# Side-chain changes in a nanobody against a Methylophilus AIG2-like protein

## The starting design

The target is a gamma-glutamylcyclotransferase AIG2-like domain-containing protein from Methylophilus, and the sequence used may represent one domain of it. The binder is a 119-residue nanobody (VHH), numbered sequentially along its chain. All structures and effects described here come from computation and not from experiment.

Target sequence: MSDLLFVYGTLRKGNHNAMARYLAENAEFITEGWFQGRMFHITYYPGVITSESDSDRVYGEIYRLHDPVTMLNVLDDYEECAQQHIQPAEYKRSYVSINAINGKRYDTVWIYLYQWSVEDKAQIKSGDFMQQRPLN

Starting nanobody: EVQLLESGGGLVQPGGSLRLSCAASGRTISTLIMAWFRQAPGKERELVSEIFRNGTTNYADSVKGRFTISRDNSKNTLYLQMNSLKPEDTAVYYCNAEGSIRGAELDYWGQGTLVTVSS

Computed backbone of the complex, before any changes:
């Protein structure tokens, strides 16, 4: 089981929810990176899917989980995609490959991919949920 | 709606112990992510500890090994056992509940209870 997790939304640095706090205390930030995918507004939180276009990027952060079994159980419950939840869940925990900003590739990284239709969802074309442009 | 009421604060000498309680009403605490925060004079509010719905706990490094978060679902009450208290632990302690499912940010806060650690 991989001990690496890629977060792209409400769990990134700068968020203050319970799970972001849990990561801050129990995981090591490794690097920023991206994968080939598309990001959408779901509600106040984003969802991502994979993409066959190499110009489609989803940006985020890789963390090394100090206790991946325990932490992923907490996170699956938080994301409502554990075995006791209704299936198919909105998100599915999957592996993806991440391209780090330092040029290193990480091939076996956990991610929560969106499972429901995105046809009615607005794409976040920047692929960066936390990006805020300064006002000019 | 969730209402939270803290108790158990007071004056204690360094090395002493206190137990804080947070009585919850409105929802069963087993459906909430519960936490203790603290704020010392002139400082930002900081996480002390949290307990997730499945019972997994998280602690700030400054309190690990000294503080224990727990809950009693039958009394709908959150606890913080504080041992080996230091002057640096002096703060107002707040009970927090996050009713968030999939990131809905419904935060509930208690009024706070003052803990003073002084010789």
């Amino acid at each position: 089981m991989s001990d690496l997790l890629f977060v792209y939304g409400t769990l990134r640095k700068g968020n203050h929810n319970a799970m972001a706090r849990y990561l801050a205390e129990n995981a090591e930030f490794i690097t920023e990176g991206w994968f080939q995918g598309r990001m959408f507004h779901i509600t106040y939180y984003p969802g991502v899917i994979t993409s066959e276009s190499d110009s489609d990027r989803v940006y985020g952060e890789i963390y090394r989980l100090h206790d991946p079994v325990t932490m992923l159980n907490v996170l699956d419950d938080y994301e409502e995609c554990a075995q006791q939840h209704i299936q198919p869940a909105e998100y599915k925990r999957s592996y993806v490959s991440i391209n780090a900003i330092n040029g290193k590739r990480y091939d076996t990284v956990w991610i929560y991919l969106y499972q429901w239709s995105v046809e009615d969802k607005a794409q976040i074309k920047s692929g960066d949920f936390m990006q805020q442009r300064p006002l000019n | 709606e969730v209402q939270l009421l803290e108790s158990g604060g007071g004056l204690v000498q360094p090395g002493g112990s206190l137990r804080l309680s947070c009585a919850a009403s409105g929802r069963t605490i087993s459906t909430l992510i519960m936490a203790w925060f603290r704020q010392a004079p002139g400082k930002e509010r900081e996480l002390v500890s949290e307990i997730f719905r499945n019972g997994t706990t998280n602690y700030a490094d400054s309190v690990k090994g000294r503080f224990t978060i727990s809950r009693d679902n039958s009394k709908n009450t959150l606890y913080l056992q504080m041992n080996s208290l230091k002057p640096e632990d002096t703060a107002v302690y707040y009970c927090n509940a996050e009713g968030s499912i999939r990131g809905a940010e419904l935060d509930y806060w208690g009024q706070g209870t003052l803990v003073t650690v002084s010789s």

The nanobody sits across two helical stretches of the target, around A18 to N26 and V74 to E79. From CDR2, F52 lies against target A18, M19, Y22 and V74, with T56 and N58 alongside, while R53 forms a salt bridge with target D77. Binder E50 pairs with target R21, which also rests against framework residues F37 and L47. I33 of CDR1 touches target A18 and Y78. In CDR3, E98 hydrogen bonds to the backbone of target A18, and R102 reaches the acidic target residues E80 and E90.

Each candidate is compared with the parent sequence, meaning the best design up to that point. Changes always name nanobody residues.

## I33L/Y59L

The I33L/Y59L candidate is predicted to bind more weakly than the parent sequence. In CDR1, leucine at 33 still meets target A18 but no longer reaches Y78, suggesting that the branching of isoleucine fits this spot better. Y59 in CDR2 only grazes target E25, and leucine there makes no lasting contact. Nearby, binder N58 loses its hydrogen bond to target N26, F52 leaves target A18, and E50 comes close to the like-charged target E25. A new salt bridge from binder R53 to target E80 apparently does not compensate.

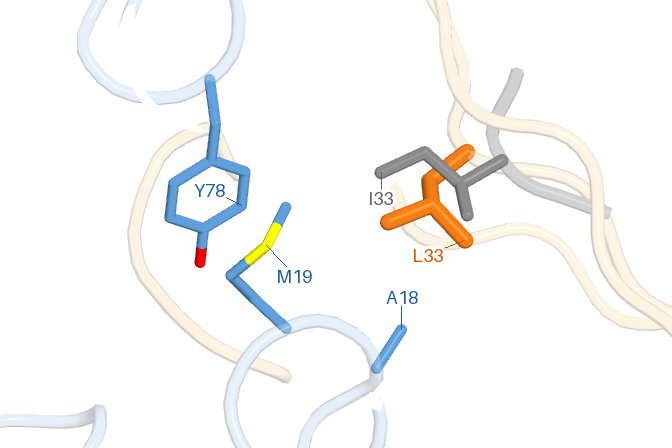
I33L beside target A18, M19 and Y78, with the old side chain in gray, the new one in orange and target residues in blue. Each close-up shows one of several predicted models, with close polar atoms joined by dashes; the text follows the consensus of the predictions, so the two can differ.

## E50D/F52L

With E50D/F52L, both in CDR2, the nanobody is predicted to bind far more weakly. No reliable pose emerges, so only the parent's contacts can guide an explanation. Aspartate keeps the charge of E50 but has less reach toward target R21, and leucine lacks the broad ring that covers target A18, M19, Y22 and V74. Either change could be responsible.

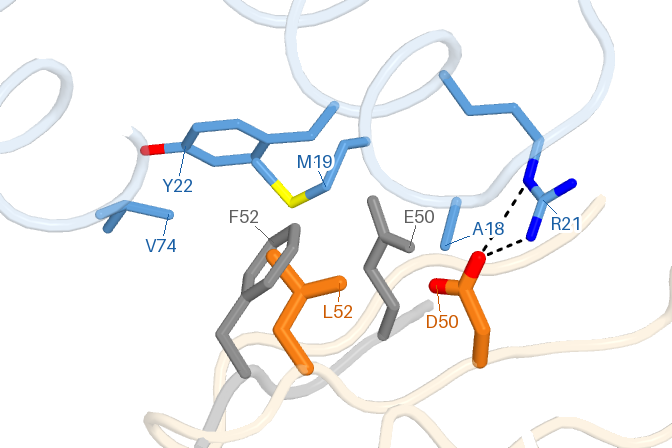
E50D and F52L with target A18, M19, R21, Y22 and V74.

## E50Y/F52Y

E50Y/F52Y is also predicted to bind much more weakly. Tyrosine at 50 lies against target R21 but cannot form the salt bridge. Tyrosine at 52 keeps target M19, Y22 and V74, yet neither new ring contacts A18. Binder N58 also parts from target Y22 and N26, although I33, R53 and N54 pick up contacts. The added bulk, or a hydroxyl on a largely nonpolar patch, may shift how CDR2 sits.

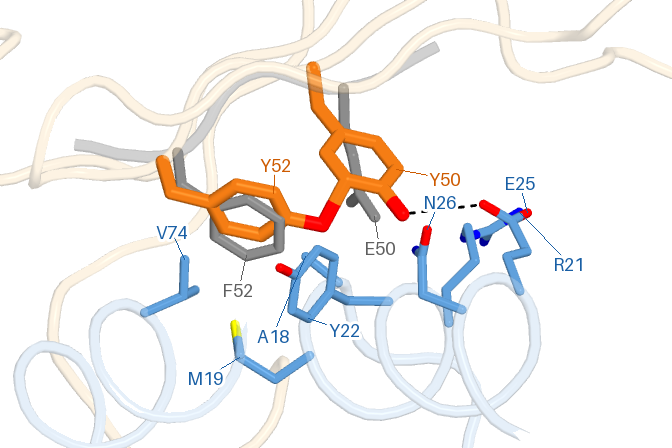
E50Y and F52Y with target A18, M19, R21, Y22, E25, N26 and V74.

## F52L/A104R

Far weaker binding is predicted for F52L/A104R, and the model cannot place the nanobody with confidence. A104 in CDR3 has no stable target contact to lose, although an arginine could crowd the loop. Loss of the F52 ring, shared with E50D/F52L, is the more economical explanation.

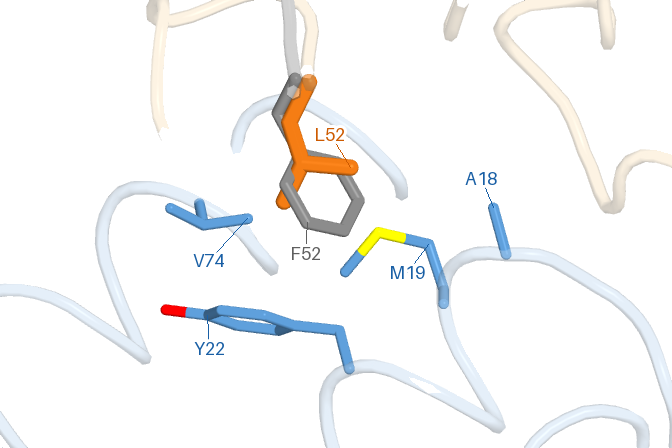
F52L with target A18, M19, Y22 and V74.

## L32F/A104G

L32F/A104G is predicted to bind more tightly and becomes the parent sequence. Position 32 in CDR1 stays clear of the target as either leucine or phenylalanine. Glycine at 104 gains a backbone hydrogen bond to target Y44, perhaps because removing the methyl group lets CDR3 settle closer. That is the visible gain, but an indirect contribution from F32 cannot be excluded.

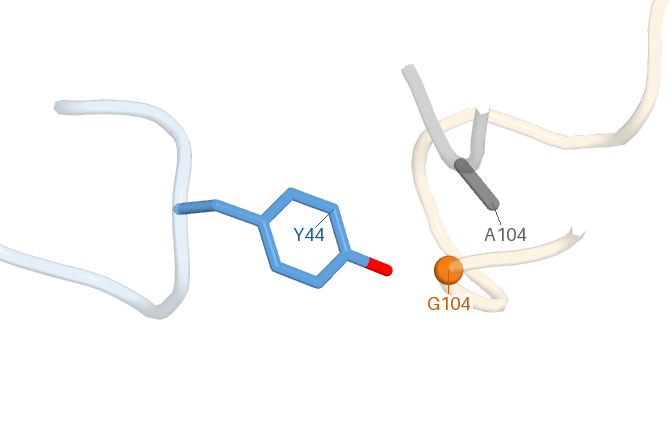
A104G with target Y44.

## N54D/E98A

The N54D/E98A candidate is predicted to bind far more weakly, with no dependable pose. In the parent, E98 of CDR3 lies against target N17 and A18 and hydrogen bonds to the A18 backbone and to Y78. An alanine side chain cannot make those bonds. N54 in CDR2 only brushes target N73 and V74, but aspartate would put a negative charge near target D77, so both changes may be costly.

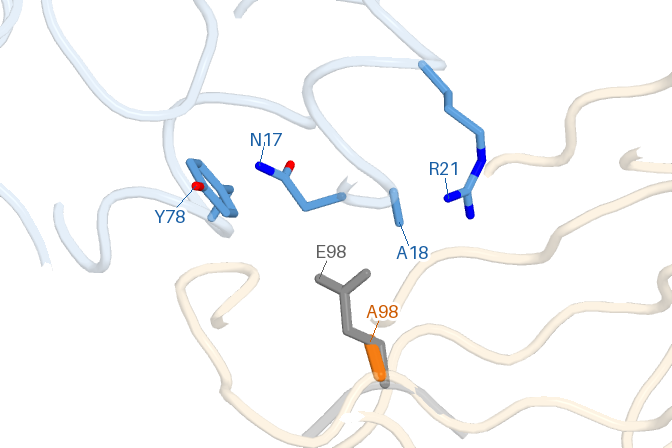
E98A with target N17, A18, R21 and Y78.

## F52Y/G104W

Relative to the parent sequence, F52Y/G104W is predicted to bind much more weakly. Tryptophan at 104 retains the backbone hydrogen bond to target Y44, so that bond does not require glycine. Tyrosine at 52 again loses target A18. Binder L47, E50 and T56 lose packing on target R21, A18 and Y22, respectively, while S100 gains target Y78. The repeated pattern suggests that even an added hydroxyl disturbs the fit at 52, though the tryptophan may contribute.

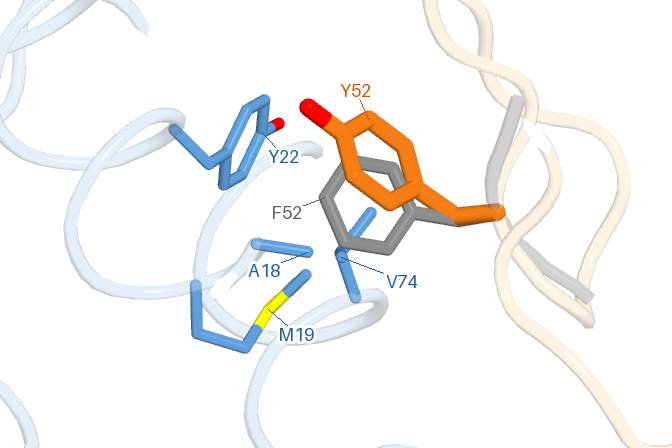
F52Y with target A18, M19, Y22 and V74.

## T56S/I101S

T56S/I101S is predicted to bind about as tightly as the parent sequence, which is retained. Serine at 56 in CDR2 gives up the packing of threonine against target Y22 and V74, keeping only light contact with T70 and V74. In CDR3, I101 had rested on target N17, Y44 and Y78, with a backbone hydrogen bond to Y44, whereas serine just skims Y45 and Y78. The contacts do not explain why these losses cost so little.

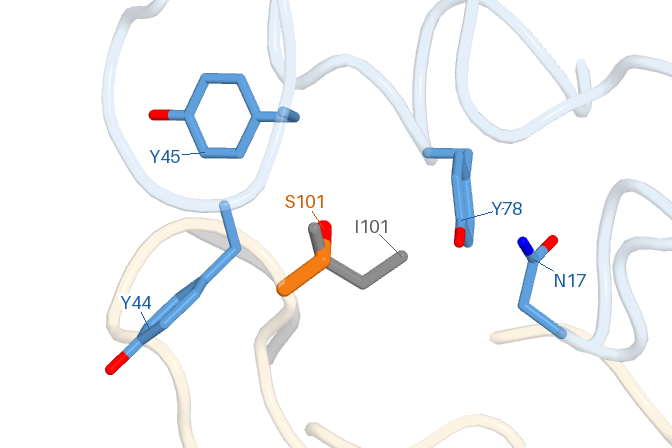
I101S with target N17, Y44, Y45 and Y78.

## G103R/L106P

Tighter binding is predicted for G103R/L106P, and both CDR3 changes are carried forward. G103 hardly touches target Y44, whereas arginine forms a salt bridge with target E80. Binder R102 also pairs with E80 in this model, while I101 loses its bond to target Y44 and its packing on Y78. Added positive charge plausibly suits this acidic edge of the site. Position 106 has no steady contact before or after, but proline may help by restricting the loop.

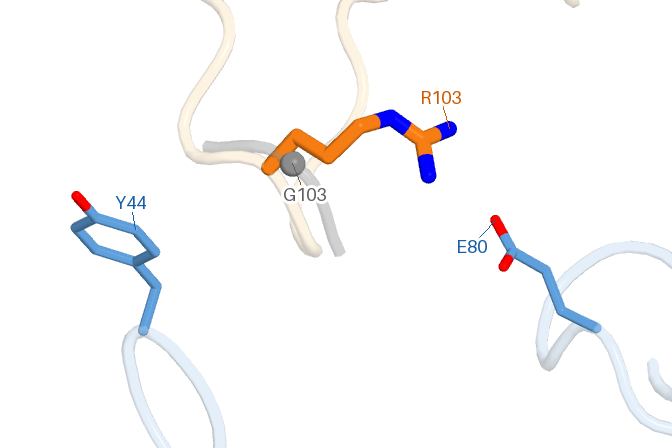
G103R with target Y44 and E80.

## E98V/I101Y

E98V/I101Y is predicted to bind more weakly. Valine at 98 keeps contact with target A18 but loses N17 and the hydrogen bonds to the A18 backbone and Y78. Tyrosine at 101 does more than the isoleucine, which here touches only target N17: it lies against target Y45 and Y78 and hydrogen bonds to Y44 and E79. Binder G104 also bonds to target Y44, but R102 loses packing on target Y45 and E50 on target A18. As with E98A, the result is consistent with a need for the polar end of E98.

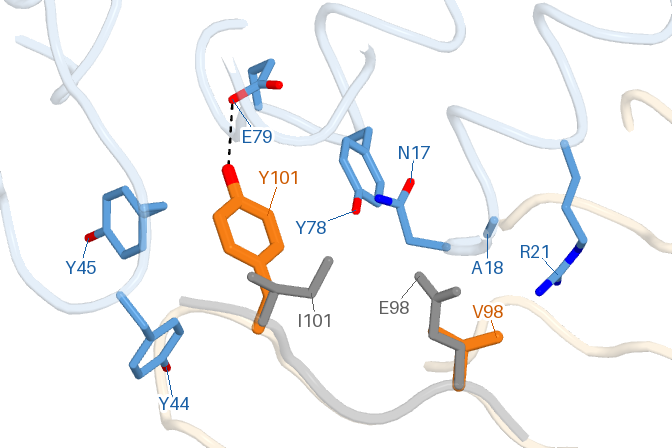
E98V and I101Y with target N17, A18, R21, Y44, Y45, Y78 and E79.

## F52G/R103S

For F52G/R103S, the prediction is far weaker binding and an uncertain pose. Glycine removes the entire side chain that covers target A18, M19, Y22 and V74, and serine cannot keep the salt bridge from 103 to target E80. Earlier parents dock with glycine at 103, so the missing ring is the likelier cause.

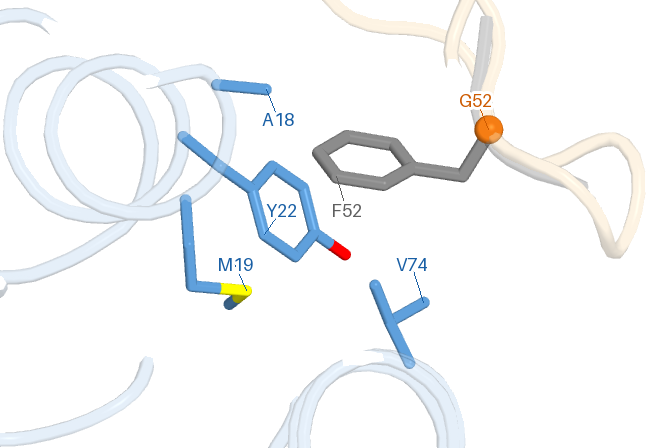
F52G, laid onto the parent's pose, with target A18, M19, Y22 and V74.

## E50V/T56V

The E50V/T56V candidate is predicted to bind more weakly than the parent sequence. Valine at 50 gives up the salt bridge and packing with target R21 and only grazes A18. Valine at 56 swaps a hydroxyl for a methyl group, keeping target Y22 and V74 and adding T70. Binder N58 loses its packing on target E25. This pair alone cannot show which change carries the cost.

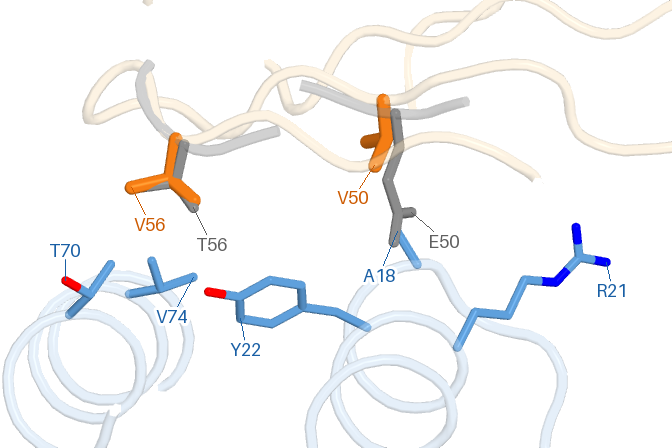
E50V and T56V with target A18, R21, Y22, T70 and V74.

## F52W/R53G

F52W/R53G is predicted to bind far more weakly, and its placement on the target is unresolved. Tryptophan is aromatic but may be too large for the space that F52 occupies. Glycine at 53 removes both the salt bridge to target D77 and the hydrogen bond to its backbone. Two neighboring CDR2 anchors change at once, so their effects cannot be separated.

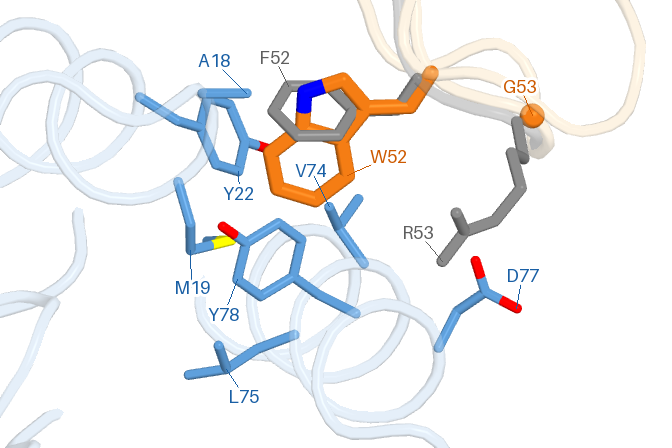
F52W and R53G, laid onto the parent's pose, with target A18, M19, Y22, V74, L75, D77 and Y78.

## E50V/G99P

E50V/G99P is predicted to bind more tightly and replaces the parent sequence. Valine at 50 again gives up the salt bridge to target R21, and neither it nor position 99 in CDR3 holds a steady target contact. The gains lie elsewhere: binder S100 hydrogen bonds to target E80, I101 regains its backbone bond to target Y44, and N54 settles against target D77. These come with the loss of packing from binder T56 to target Y22 and from N58 to target E25, and of the bond from E98 to target Y78.

Proline may hold CDR3 in a favorable shape. Since E50V appears in both a weaker and a tighter predicted binder, its own effect is unclear, but the salt bridge to target R21 is evidently dispensable in this background.

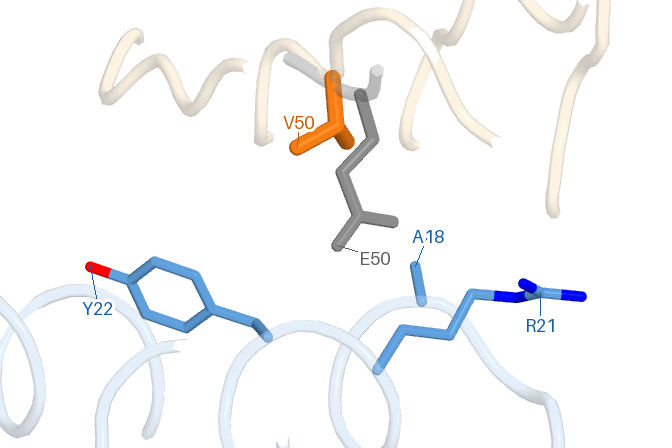
E50V with target A18, R21 and Y22.

## F52L/N58Q

With F52L/N58Q, binding is predicted to be much weaker, and no trustworthy pose is found. In the parent, N58 of CDR2 rests on target Y22 and hydrogen bonds to E25, and the longer glutamine may not fit that geometry. However, F52L has now given this result with three different partner changes, which points to the missing ring.

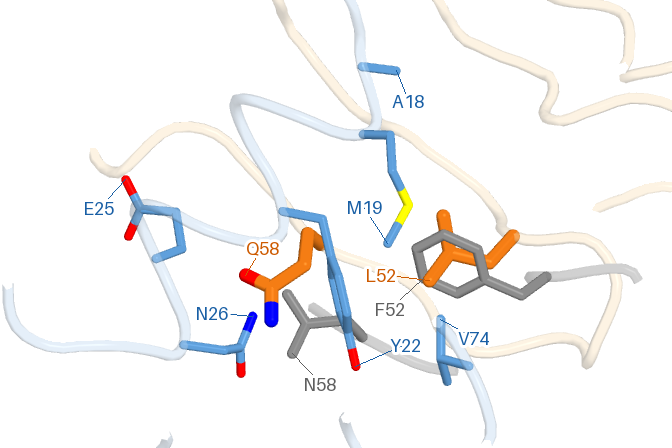
F52L and N58Q with target A18, M19, Y22, E25, N26 and V74.

## F52H/R53L

F52H/R53L is predicted to bind far more weakly, again without a well-defined pose. Histidine offers a smaller, more polar ring to the patch formed by target A18, M19, Y22 and V74. Leucine at 53 can replace neither the salt bridge to target D77 nor the hydrogen bonds to the backbone of D77 and Y78. Both losses plausibly matter.

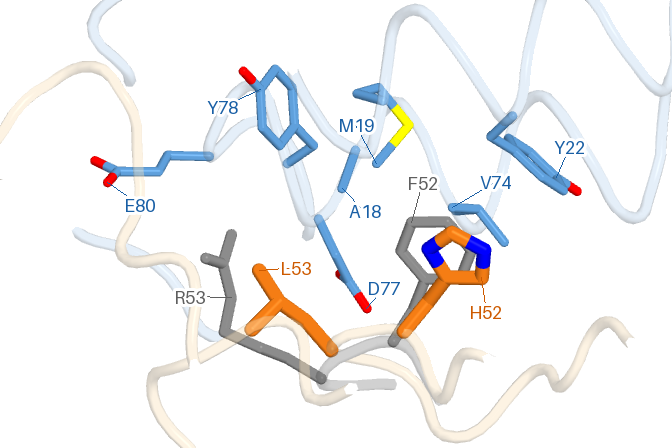
F52H and R53L with target A18, M19, Y22, V74, D77, Y78 and E80.

## The final design

The best design carries L32F/E50V/G99P/G103R/A104G/L106P. It is predicted to bind far more tightly than the starting nanobody, and its interface is modelled with confidence.

Final nanobody: EVQLLESGGGLVQPGGSLRLSCAASGRTISTFIMAWFRQAPGKERELVSVIFRNGTTNYADSVKGRFTISRDNSKNTLYLQMNSLKPEDTAVYYCNAEPSIRRGEPDYWGQGTLVTVSS

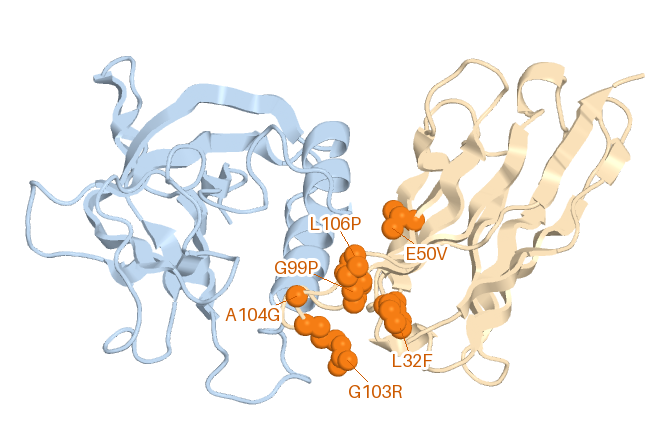
The final complex, with the target in pale blue, the nanobody in pale orange and the side chains that differ from the start as orange spheres.

## What the target asks of a binder

The predictions favor phenylalanine at binder position 52, covering target A18, M19, Y22 and V74. Every candidate with a smaller, larger or more polar residue there is predicted to bind far more weakly, although each carries a second change. They also favor keeping R53 against target D77, and E98 where it can hydrogen bond to the backbone of target A18. Binder I33, F37 and N58 complete the fit against the helices.

At the acidic edge, binder R102 lies against target Y45, E80 and Y91 and pairs with E90, while S100 bonds to target E80 and the backbone at 101 and 104 bonds to target Y44. Arginine at 103 accompanies a predicted gain, though its salt bridge does not persist in the final model. Each improvement includes a CDR3 change that adds or removes glycine or adds proline, suggesting that loop shape matters alongside direct contact.

Positions 56 and 101 tolerate serine, and position 50 need not be acidic. The changes to avoid, on these predictions, are replacing F52 and stripping the charged side chains from 53 or 98.